# Shaping an antibody interface with ribonuclease VapC

Target, bacterial ribonuclease VapC: MIFDTDVLIWTFRGSRKAAACIEGSEDRSISVISLMELLQGARDGRDARLIKDFLRSFGFRTVPLTENIGHRAVIYMEQHALRSGLRVADALIAATAVENVQPLLSGDSRHFRTIAGLDLIAFKS

Starting antibody Fv, its heavy (HC) and light (LC) chains each numbered sequentially: VH: EVQLVESGGGLVQPGGSLRLSCAASGFTIRRDSIHWVRQAPGKGLEWVASIFPQDGSSSYADSVKGRFTISADTSKNTAYLQMNSLRAEDTAVYYCARLGFTLSSYGEISFYIAYWGQGTLVTVSS VL: DIQMTQSPSSLSASVGDRVTITCRASQSISNYVAWYQQKPGKAPKLLIYSNSYLESGVPSRFSGSRSGTDFTLTISSLQPEDFATYYCQQRDSSSYTITFGQGTKVEIK

Folding the sequences together gives this model.
């Protein structure tokens, strides 16, 4: 399962429902884009170390970008950016899930639900 | 119910070797780190080693580096501590442990040992 | 290289006394500690996580707090079953290590 960035942010902010989703998954993955977003949001080096420790200690696999992920993300931007405001990070995360044949868990499902071939699991807080 | 059951303790001579096992139930060790903590008789708790099964990486206390090896077998849901070149100061009860993280602090994460095994005694004496 | 200095190393107190145990971190690396109770011949038992939150089933006479690098466990009215050794613990997320205080033995007079 690929976790969208917002699920990890909610976990770090004390959401028990988000934490339960992580604890209940045997196969935990994030896009490298989500890692970058988490590091970008860190206040200082302490926060960055805590984020990395959490991902390591609870066995998250960071899925790299590939040529095919990039190509698919461009297609998603052509189809959805102007119509629904799909952001670059969301396109790359969705493309990562589709290319790796994994469901995507996200709390902001509005942008993802129109993407064909995406196995979207909506997280509600 | 989460359980950790240690086994493999016993009496061994200095310079000898022993392998401890930690059988997990109620969760899979495939994605969770496993930790060993020891306690010498009448002494405090000392962290010994950790394994991170996703990437196979491990960390060791300086007192055991080069002598102890932590490993895991996910098909058996079991972690191991291989102890070589044993010394009298390695005499202790060895606990297997699993981390938890806090859900109650807004914007901050803390880590604690949520689960302890019952311990297995290792005695190193001639 | 972070150390947790726990004080006192032992104490004797009467039933009903207020008992205070302190851990001091050598550096401000973590804002949070956990507290464990260990009775003779038993594995440690989690009492408090994230400085002040009681684990399920822990009596309300136990409380924890933080001031800077000082972390405190308080037993408001000591009971006979509170005879035990108490440990603080933190995680160093830069080295992925776990550090315990050296322990405080609480004896009932």
């Amino acid at each position: 399962m690929i976790f969208d960035t917002d699920v990890l942010i909610w976990t770090f902010r004390g959401s028990r429902k988000a934490a339960a989703c992580i604890e209940g998954s045997e196969d935990r993955s994030i896009s490298v884009i989500s890692l970058m977003e988490l590091l970008q949001g860190a206040r200082d080096g302490r926060d960055a170390r805590l984020i990395k420790d959490f991902l390591r200690s609870f066995g998250f696999r960071t899925v790299p970008l590939t040529e095919n992920i990039g190509h698919r993300a461009v297609i998603y931007m052509e189809q959805h950016a102007l119509r629904s405001g799909l952001r670059v990070a969301d396109a790359l995360i969705a493309a990562t899930a589709v290319e790796n044949v994994q469901p995507l868990l996200s709390g902001d499902s509005r942008h993802f639900r129109t993407i064909a071939g995406l196995d979207l699991i909506a997280f509600k807080s | 119910e989460v359980q950790l059951v240690e086994s493999g303790g016993g009496l061994v001579q200095p310079g000898g070797s022993l392998r401890l096992s930690c059988a997990a139930s109620g969760f899979t060790i495939r994605r969770d780190s496993i930790h060993w903590v020891r306690q010498a008789p009448g002494k405090g708790l000392e962290w010994v080693a950790s394994i991170f099964p996703q990437d196979g990486s491990s960390s060791y206390a300086d007192s055991v580096k080069g002598r102890f090896t932590i490993s895991a077998d996910t098909s058996k849901n079991t972690a191991y501590l291989q102890m070589n070149s044993l010394r009298a100061e390695d005499t202790a009860v060895y606990y297997c442990a699993r981390l938890g993280f806090t859900l109650s602090s807004y914007g901050e994460i803390s880590f604690y040992i949520a689960y302890w095994g019952q311990g297995t005694l290792v005695t190193v004496s001639s | 290289d972070i150390q947790m200095t726990q004080s006192p190393s032992s104490l004797s107190a009467s039933v009903g006394d207020r008992v205070t145990i302190t851990c001091r971190a050598s550096q401000s690396i973590s804002n949070y500690v956990a507290w464990y109770q260990q009775k003779p011949g038993k594995a440690p038992k989690l009492l408090i996580y994230s400085n002040s939150y009681l684990e399920s089933g822990v009596p309300s006479r136990f409380s924890g707090s933080r001031s800077g690098t000082d972390f405190t466990l308080t037993i408001s009215s000591l009971q006979p079953e509170d005879f035990a050794t108490y440990y603080c613990q933190q995680r160093d997320s830069s080295s992925y290590t776990i550090t315990f205080g050296q322990g405080t033995k609480v004896e009932i007079k």

Every structure and outcome below comes from computation, and none has been measured.

## The heavy-chain loops

The first step makes the substitutions HC Phe52Asn and HC Gln54Glu. The phenylalanine rests on target Arg56 and Ser57, and the glutamine on Gly59, Phe60 and Arg61 (residues without a chain label are the target's). Predicted binding is far weaker, so the starting design remains the reference, the best so far. No reliable complex emerges, though lost aromatic packing is a plausible cause.

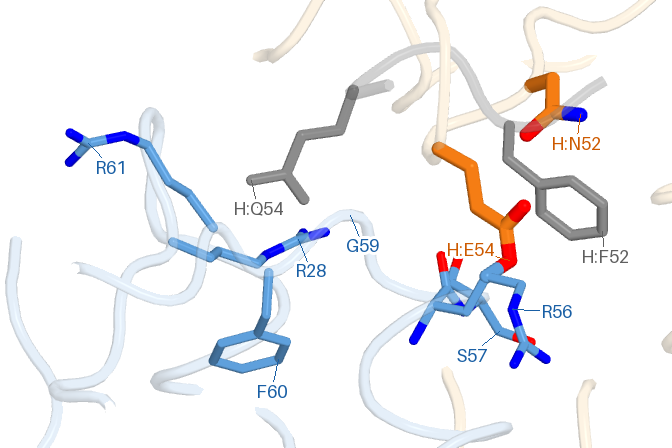
HC Phe52Asn and HC Gln54Glu near Arg56, Ser57 and Arg61, with old side chains gray, new ones orange and target residues blue. The close-ups each come from a single predicted structure, whose polar contacts are dashed; some don't hold up in repeat predictions, and the text doesn't count them.

HC Ser33Arg and HC Tyr106Arg replace a serine hydrogen-bonded to the Ser57 backbone and a tyrosine with no stable contact. Predicted affinity is much lower, and both are discarded. The model cannot place this variant confidently; arginine may be too large for HC position 33.

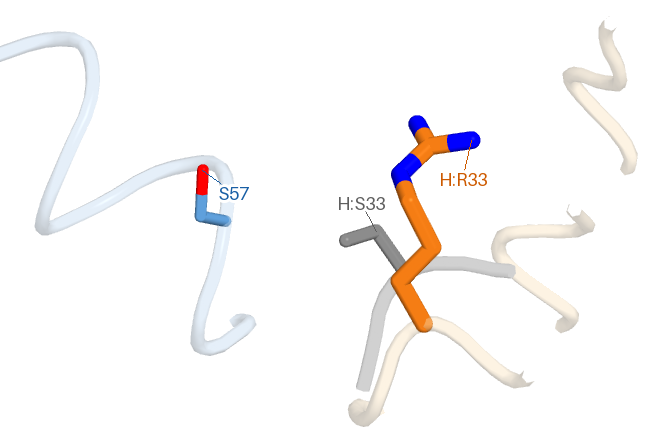
HC Ser33Arg beside target Ser57.

Next come HC Arg31Lys and HC Phe101Tyr. The arginine forms a salt bridge with Asp27, while the phenylalanine touches Thr11, Ala19, Glu23, Phe54 and Phe58. Predicted binding is improved, making this the reference. The lysine gives up Asp27 and hydrogen-bonds to the Ser25 backbone, the tyrosine keeps Thr11, Phe54 and Phe58, and HC Leu103 gains Phe12 and Arg13. Better loop seating may explain the gain.

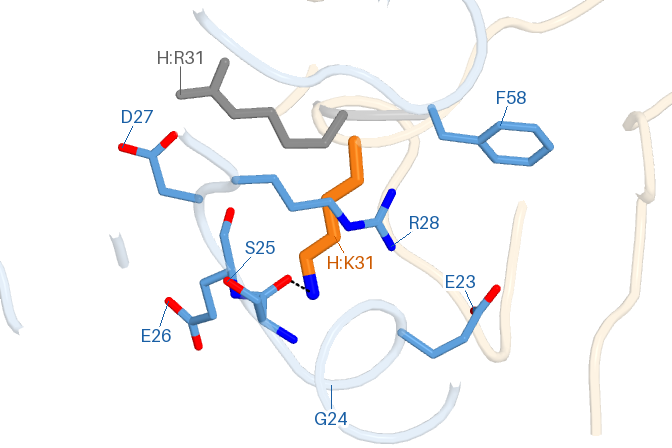
HC Arg31Lys near target Ser25, Glu26, Asp27 and Arg28.

HC Leu103Asp alters that contact with Phe12 and Arg13. Its partner, HC Glu108Thr, replaces a glutamate that pairs with Arg46 and touches Leu50 but lies near acidic Asp44 and Asp47. Predicted binding is reduced, and the reference stands. In a changed pose, the aspartate only grazes Arg13 and the threonine meets Asp47. A carboxylate probably suits Phe12 poorly.

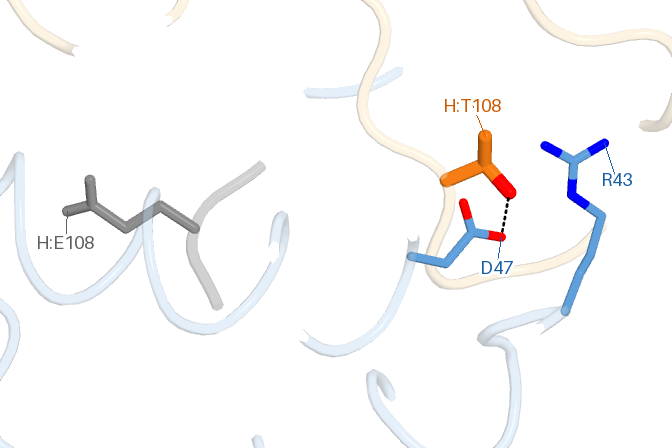
HC Glu108Thr near target Arg43 and Asp47, with the old binder overlaid on the new pose.

HC Ser33Ala and HC Leu103Met revisit the serine on Ser57 and the leucine on Phe12 and Arg13. The variant is predicted to bind more tightly and becomes the reference. Alanine keeps the backbone-to-backbone bond with Ser57, so the hydroxyl appears dispensable, and methionine keeps leucine's partners. Elsewhere, HC Asp55 gains a salt bridge to Arg56 while HC Glu108 loses its own to Arg46.

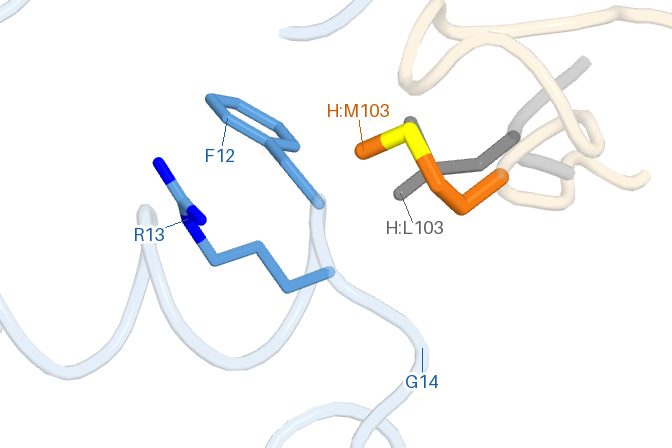
HC Leu103Met beside target Phe12, Arg13 and Gly14.

## Around Asp53 and the charged rim

HC Leu99Ile changes a residue that brushes Ser57 and Phe58, and LC Arg91Ser one that salt-bridges Asp53 and hydrogen-bonds to Ser57. Predicted affinity is far lower, and neither is kept. There is no dependable structure, but serine lacks the charge and reach to replace those bonds.

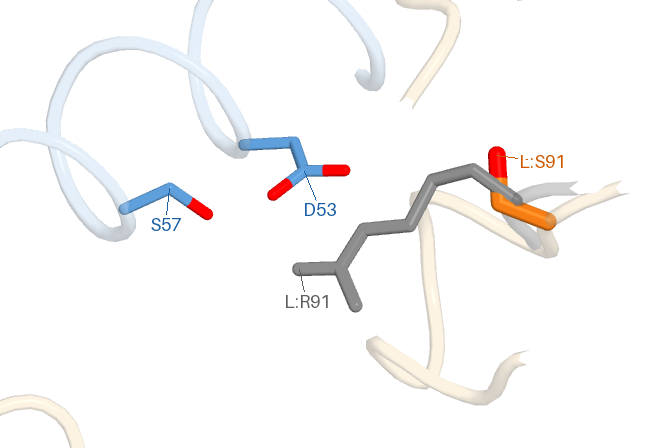
LC Arg91Ser near target Asp53 and Ser57, drawn on the reference pose.

The next step combines HC Asp55Asn, LC Arg91Gly and LC Ser94Tyr. The old residues respectively pair with Arg56, pair with Asp53 and skim Arg49. The trio is expected to reduce affinity sharply and is dropped. Its pose is uncertain; removing two salt-bridging charges is a likely cause.

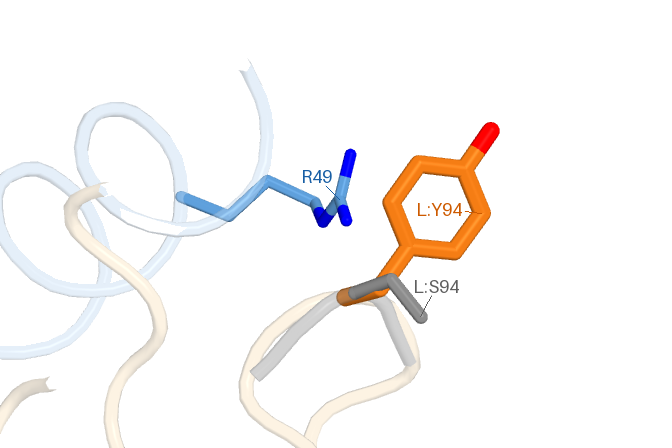
LC Ser94Tyr near target Arg49, drawn on the reference pose.

HC Arg98Lys replaces an arginine that pairs with Glu23 but sits near positive Arg28, while HC Met103Leu restores leucine against Phe12 and Arg13. Predicted binding is essentially unchanged, so the reference stays. Leucine keeps both contacts, and lysine merely brushes Phe58. Losing an attraction and a repulsion together may roughly balance.

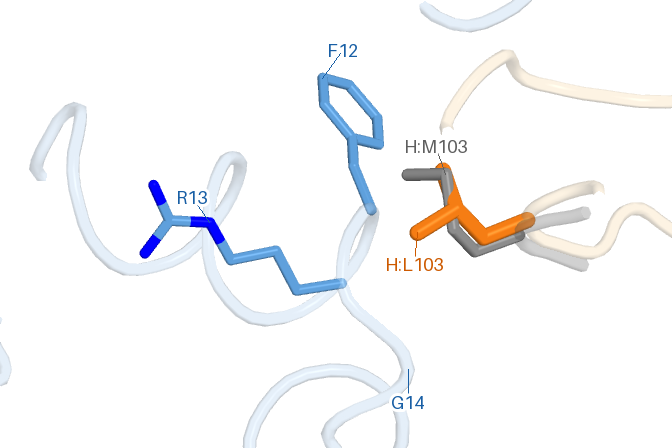
HC Met103Leu beside target Phe12, Arg13 and Gly14.

HC Asp32Gly removes an aspartate that pairs with Arg28 but neighbors negative Glu23. Alongside it, LC Ser93His replaces a serine that touches Arg49 and Leu50 and hydrogen-bonds to Asp53. Predicted affinity is about the same, and neither is adopted. Histidine reproduces the serine's contacts. HC Lys31 gains a salt bridge to Glu26, perhaps offsetting those lost at Arg28 and Arg56.

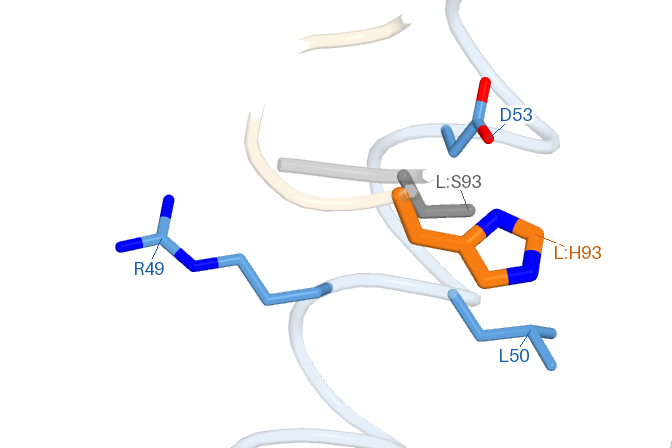
LC Ser93His against target Arg49, Leu50 and Asp53.

HC Asp32Ser changes the same aspartate near Arg28 and Glu23, now with HC Ser59Asp at a position without a lasting contact. Predicted binding is stronger, and both enter the reference. The new serine lightly touches Ser57 and Phe58, HC Lys31 again reaches Glu26, and HC Asp59 salt-bridges Arg56. That added charge pair plausibly helps, although no variant isolates it.

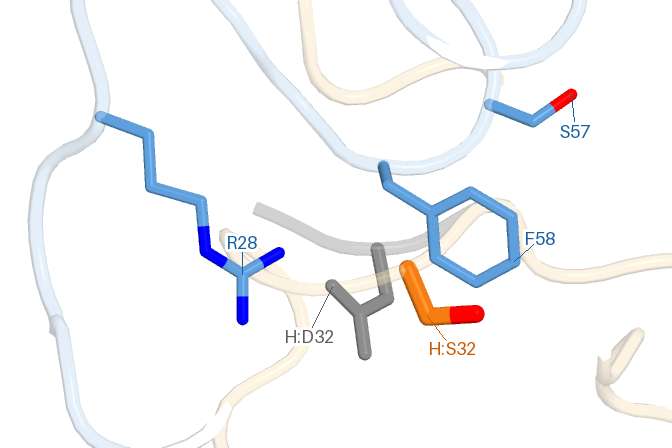
HC Asp32Ser near target Arg28, Ser57 and Phe58.

## The hydrophobic patch and its borders

HC Gln54Tyr replaces a glutamine that touches Arg56 and bonds to the Phe60 backbone; HC Phe111Asn replaces a ring lying against Leu50, Asp53, Phe54 and Phe58. This variant is predicted to bind much more weakly and is set aside. The tyrosine bonds to the Arg28 and Gly59 backbones, while the asparagine only hydrogen-bonds to Asp53. These polar bonds probably cannot repay the lost hydrophobic burial.

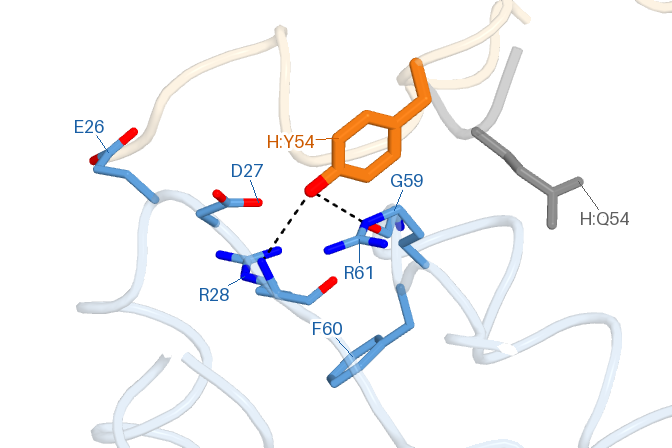
HC Gln54Tyr near target Arg28, Gly59 and Phe60, with the old binder overlaid on the new pose.

HC Arg98Ser, HC Met103Val and LC Ser94Arg change, respectively, the partner of Glu23, a contact with Phe12 and a glancing contact with Arg49. Predicted affinity is higher, and all three carry forward. The serine makes no persistent contact, valine fits against Phe12 and Gly14, and the new arginine lies along Arg49 despite their like charges. HC Ser32 also settles onto Phe58 and HC Phe52 onto Ser57, suggesting a closer overall fit.

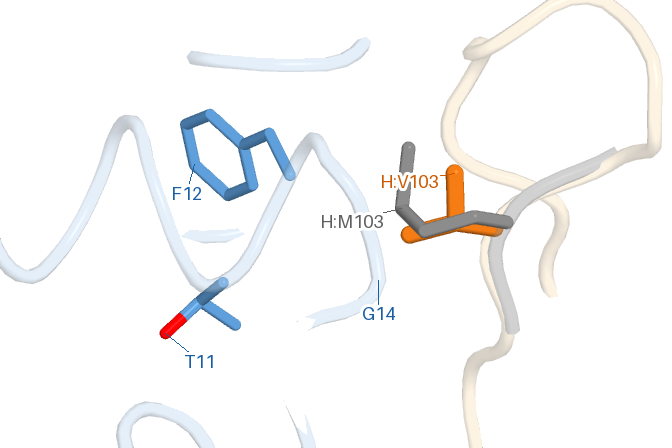
HC Met103Val beside target Thr11, Phe12 and Gly14.

HC Lys31Tyr and LC Arg94Tyr replace the lysine bonded to Glu26 and the Glu23 backbone, and the arginine lying along Arg49. Predicted binding is greatly reduced, leaving the reference in place. Both tyrosines still contact the target, HC Tyr31 at Glu26, Asp27 and Arg28 and LC Tyr94 at Arg49. However, the salt bridge is gone, as is the bond from HC Thr28 to Glu26. This acidic loop seems to prefer a positive partner.

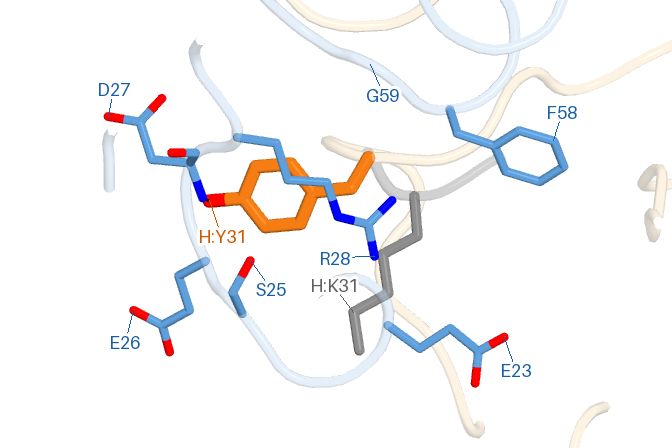
HC Lys31Tyr near target Glu23, Glu26, Asp27 and Arg28.

HC Gly100Asn enlarges a residue that just reaches Phe58, and LC Arg91Ser shortens the partner of Asp53 and Ser57. Predicted binding is far weaker, and the pair is rejected. No trustworthy pose results. Every variant lacking LC Arg91 behaves this way, which implicates its loss, although it is never changed alone.

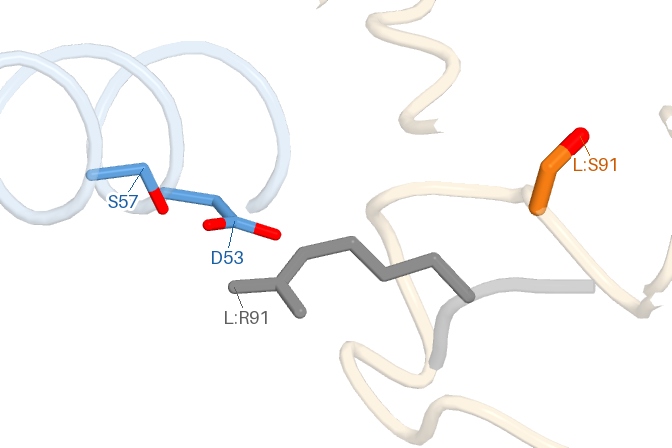
LC Arg91Ser facing target Asp53 and Ser57, drawn on the reference pose.

HC Phe52Glu and HC Phe111Val exchange two rings, one on Arg56 and Ser57, the other on Leu50, Asp53, Phe54 and Phe58. Together they are expected to reduce affinity severely, so both rings stay. The binding mode is unresolved, but valine presumably covers less of the patch, and glutamate offers no flat face for Arg56.

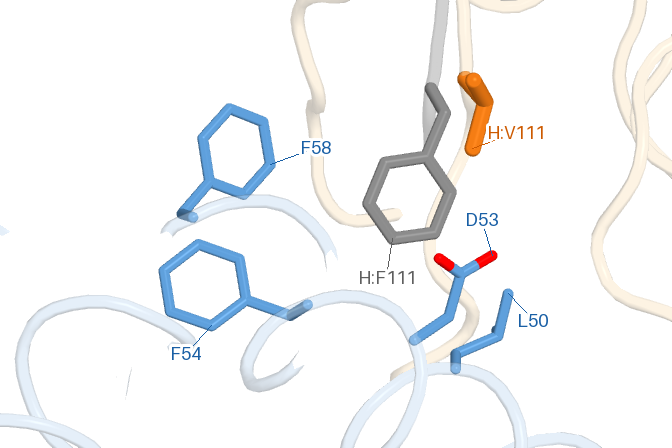
HC Phe111Val near target Leu50, Phe54 and Phe58, drawn on the reference pose.

HC Lys31Tyr and HC Gln54Tyr replace the partner of Glu26 and the glutamine bonded to the Arg56 and Phe60 backbones. Predicted affinity is much lower, and the reference holds. Without a credible pose, contacts cannot explain this, though each substitution also appears in an earlier large predicted loss.

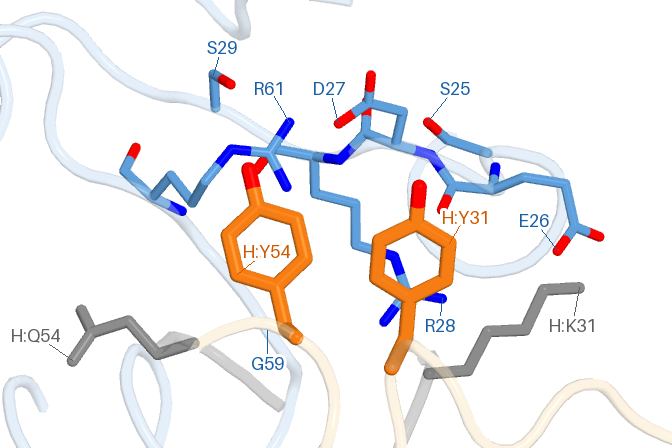
HC Lys31Tyr and HC Gln54Tyr near target Glu26, Arg28 and Gly59, drawn on the reference pose.

## The whole interface

The best design, predicted to bind far more tightly than the start, carries HC Arg31Lys, HC Asp32Ser, HC Ser33Ala, HC Ser59Asp, HC Arg98Ser, HC Phe101Tyr, HC Leu103Val and LC Ser94Arg.

Its sequence: VH: EVQLVESGGGLVQPGGSLRLSCAASGFTIRKSAIHWVRQAPGKGLEWVASIFPQDGSSDYADSVKGRFTISADTSKNTAYLQMNSLRAEDTAVYYCASLGYTVSSYGEISFYIAYWGQGTLVTVSS VL: DIQMTQSPSSLSASVGDRVTITCRASQSISNYVAWYQQKPGKAPKLLIYSNSYLESGVPSRFSGSRSGTDFTLTISSLQPEDFATYYCQQRDSRSYTITFGQGTKVEIK

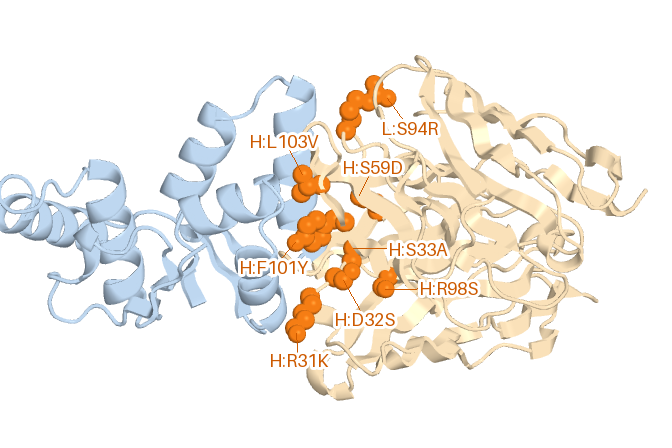
The final complex, with the target pale blue, the binder pale orange and side chains that differ from the start as orange spheres.

Because substitutions always come in groups, preferences at single positions are inferences. The predictions favor hydrophobic cover for Phe12, Leu50, Phe54 and Phe58: aromatic rings at HC 101 and HC 111, the unchanged HC Ile109, and leucine, methionine or valine at HC 103. Around this patch they favor complementary charges, with LC Arg91 on Asp53, HC Asp59 on Arg56 and HC Lys31 on Glu26. Along Arg56 to Phe60, they favor HC Phe52, HC Gln54 and small residues at HC 32 and HC 33.

The salt bridges from HC 32 and HC 98 appear expendable. The changes to avoid are those accompanying predicted losses: removing LC Arg91 or the rings at HC 52 and HC 111, placing arginine at HC 33 or aspartate at HC 103, and introducing tyrosine at HC 31, HC 54 or LC 94.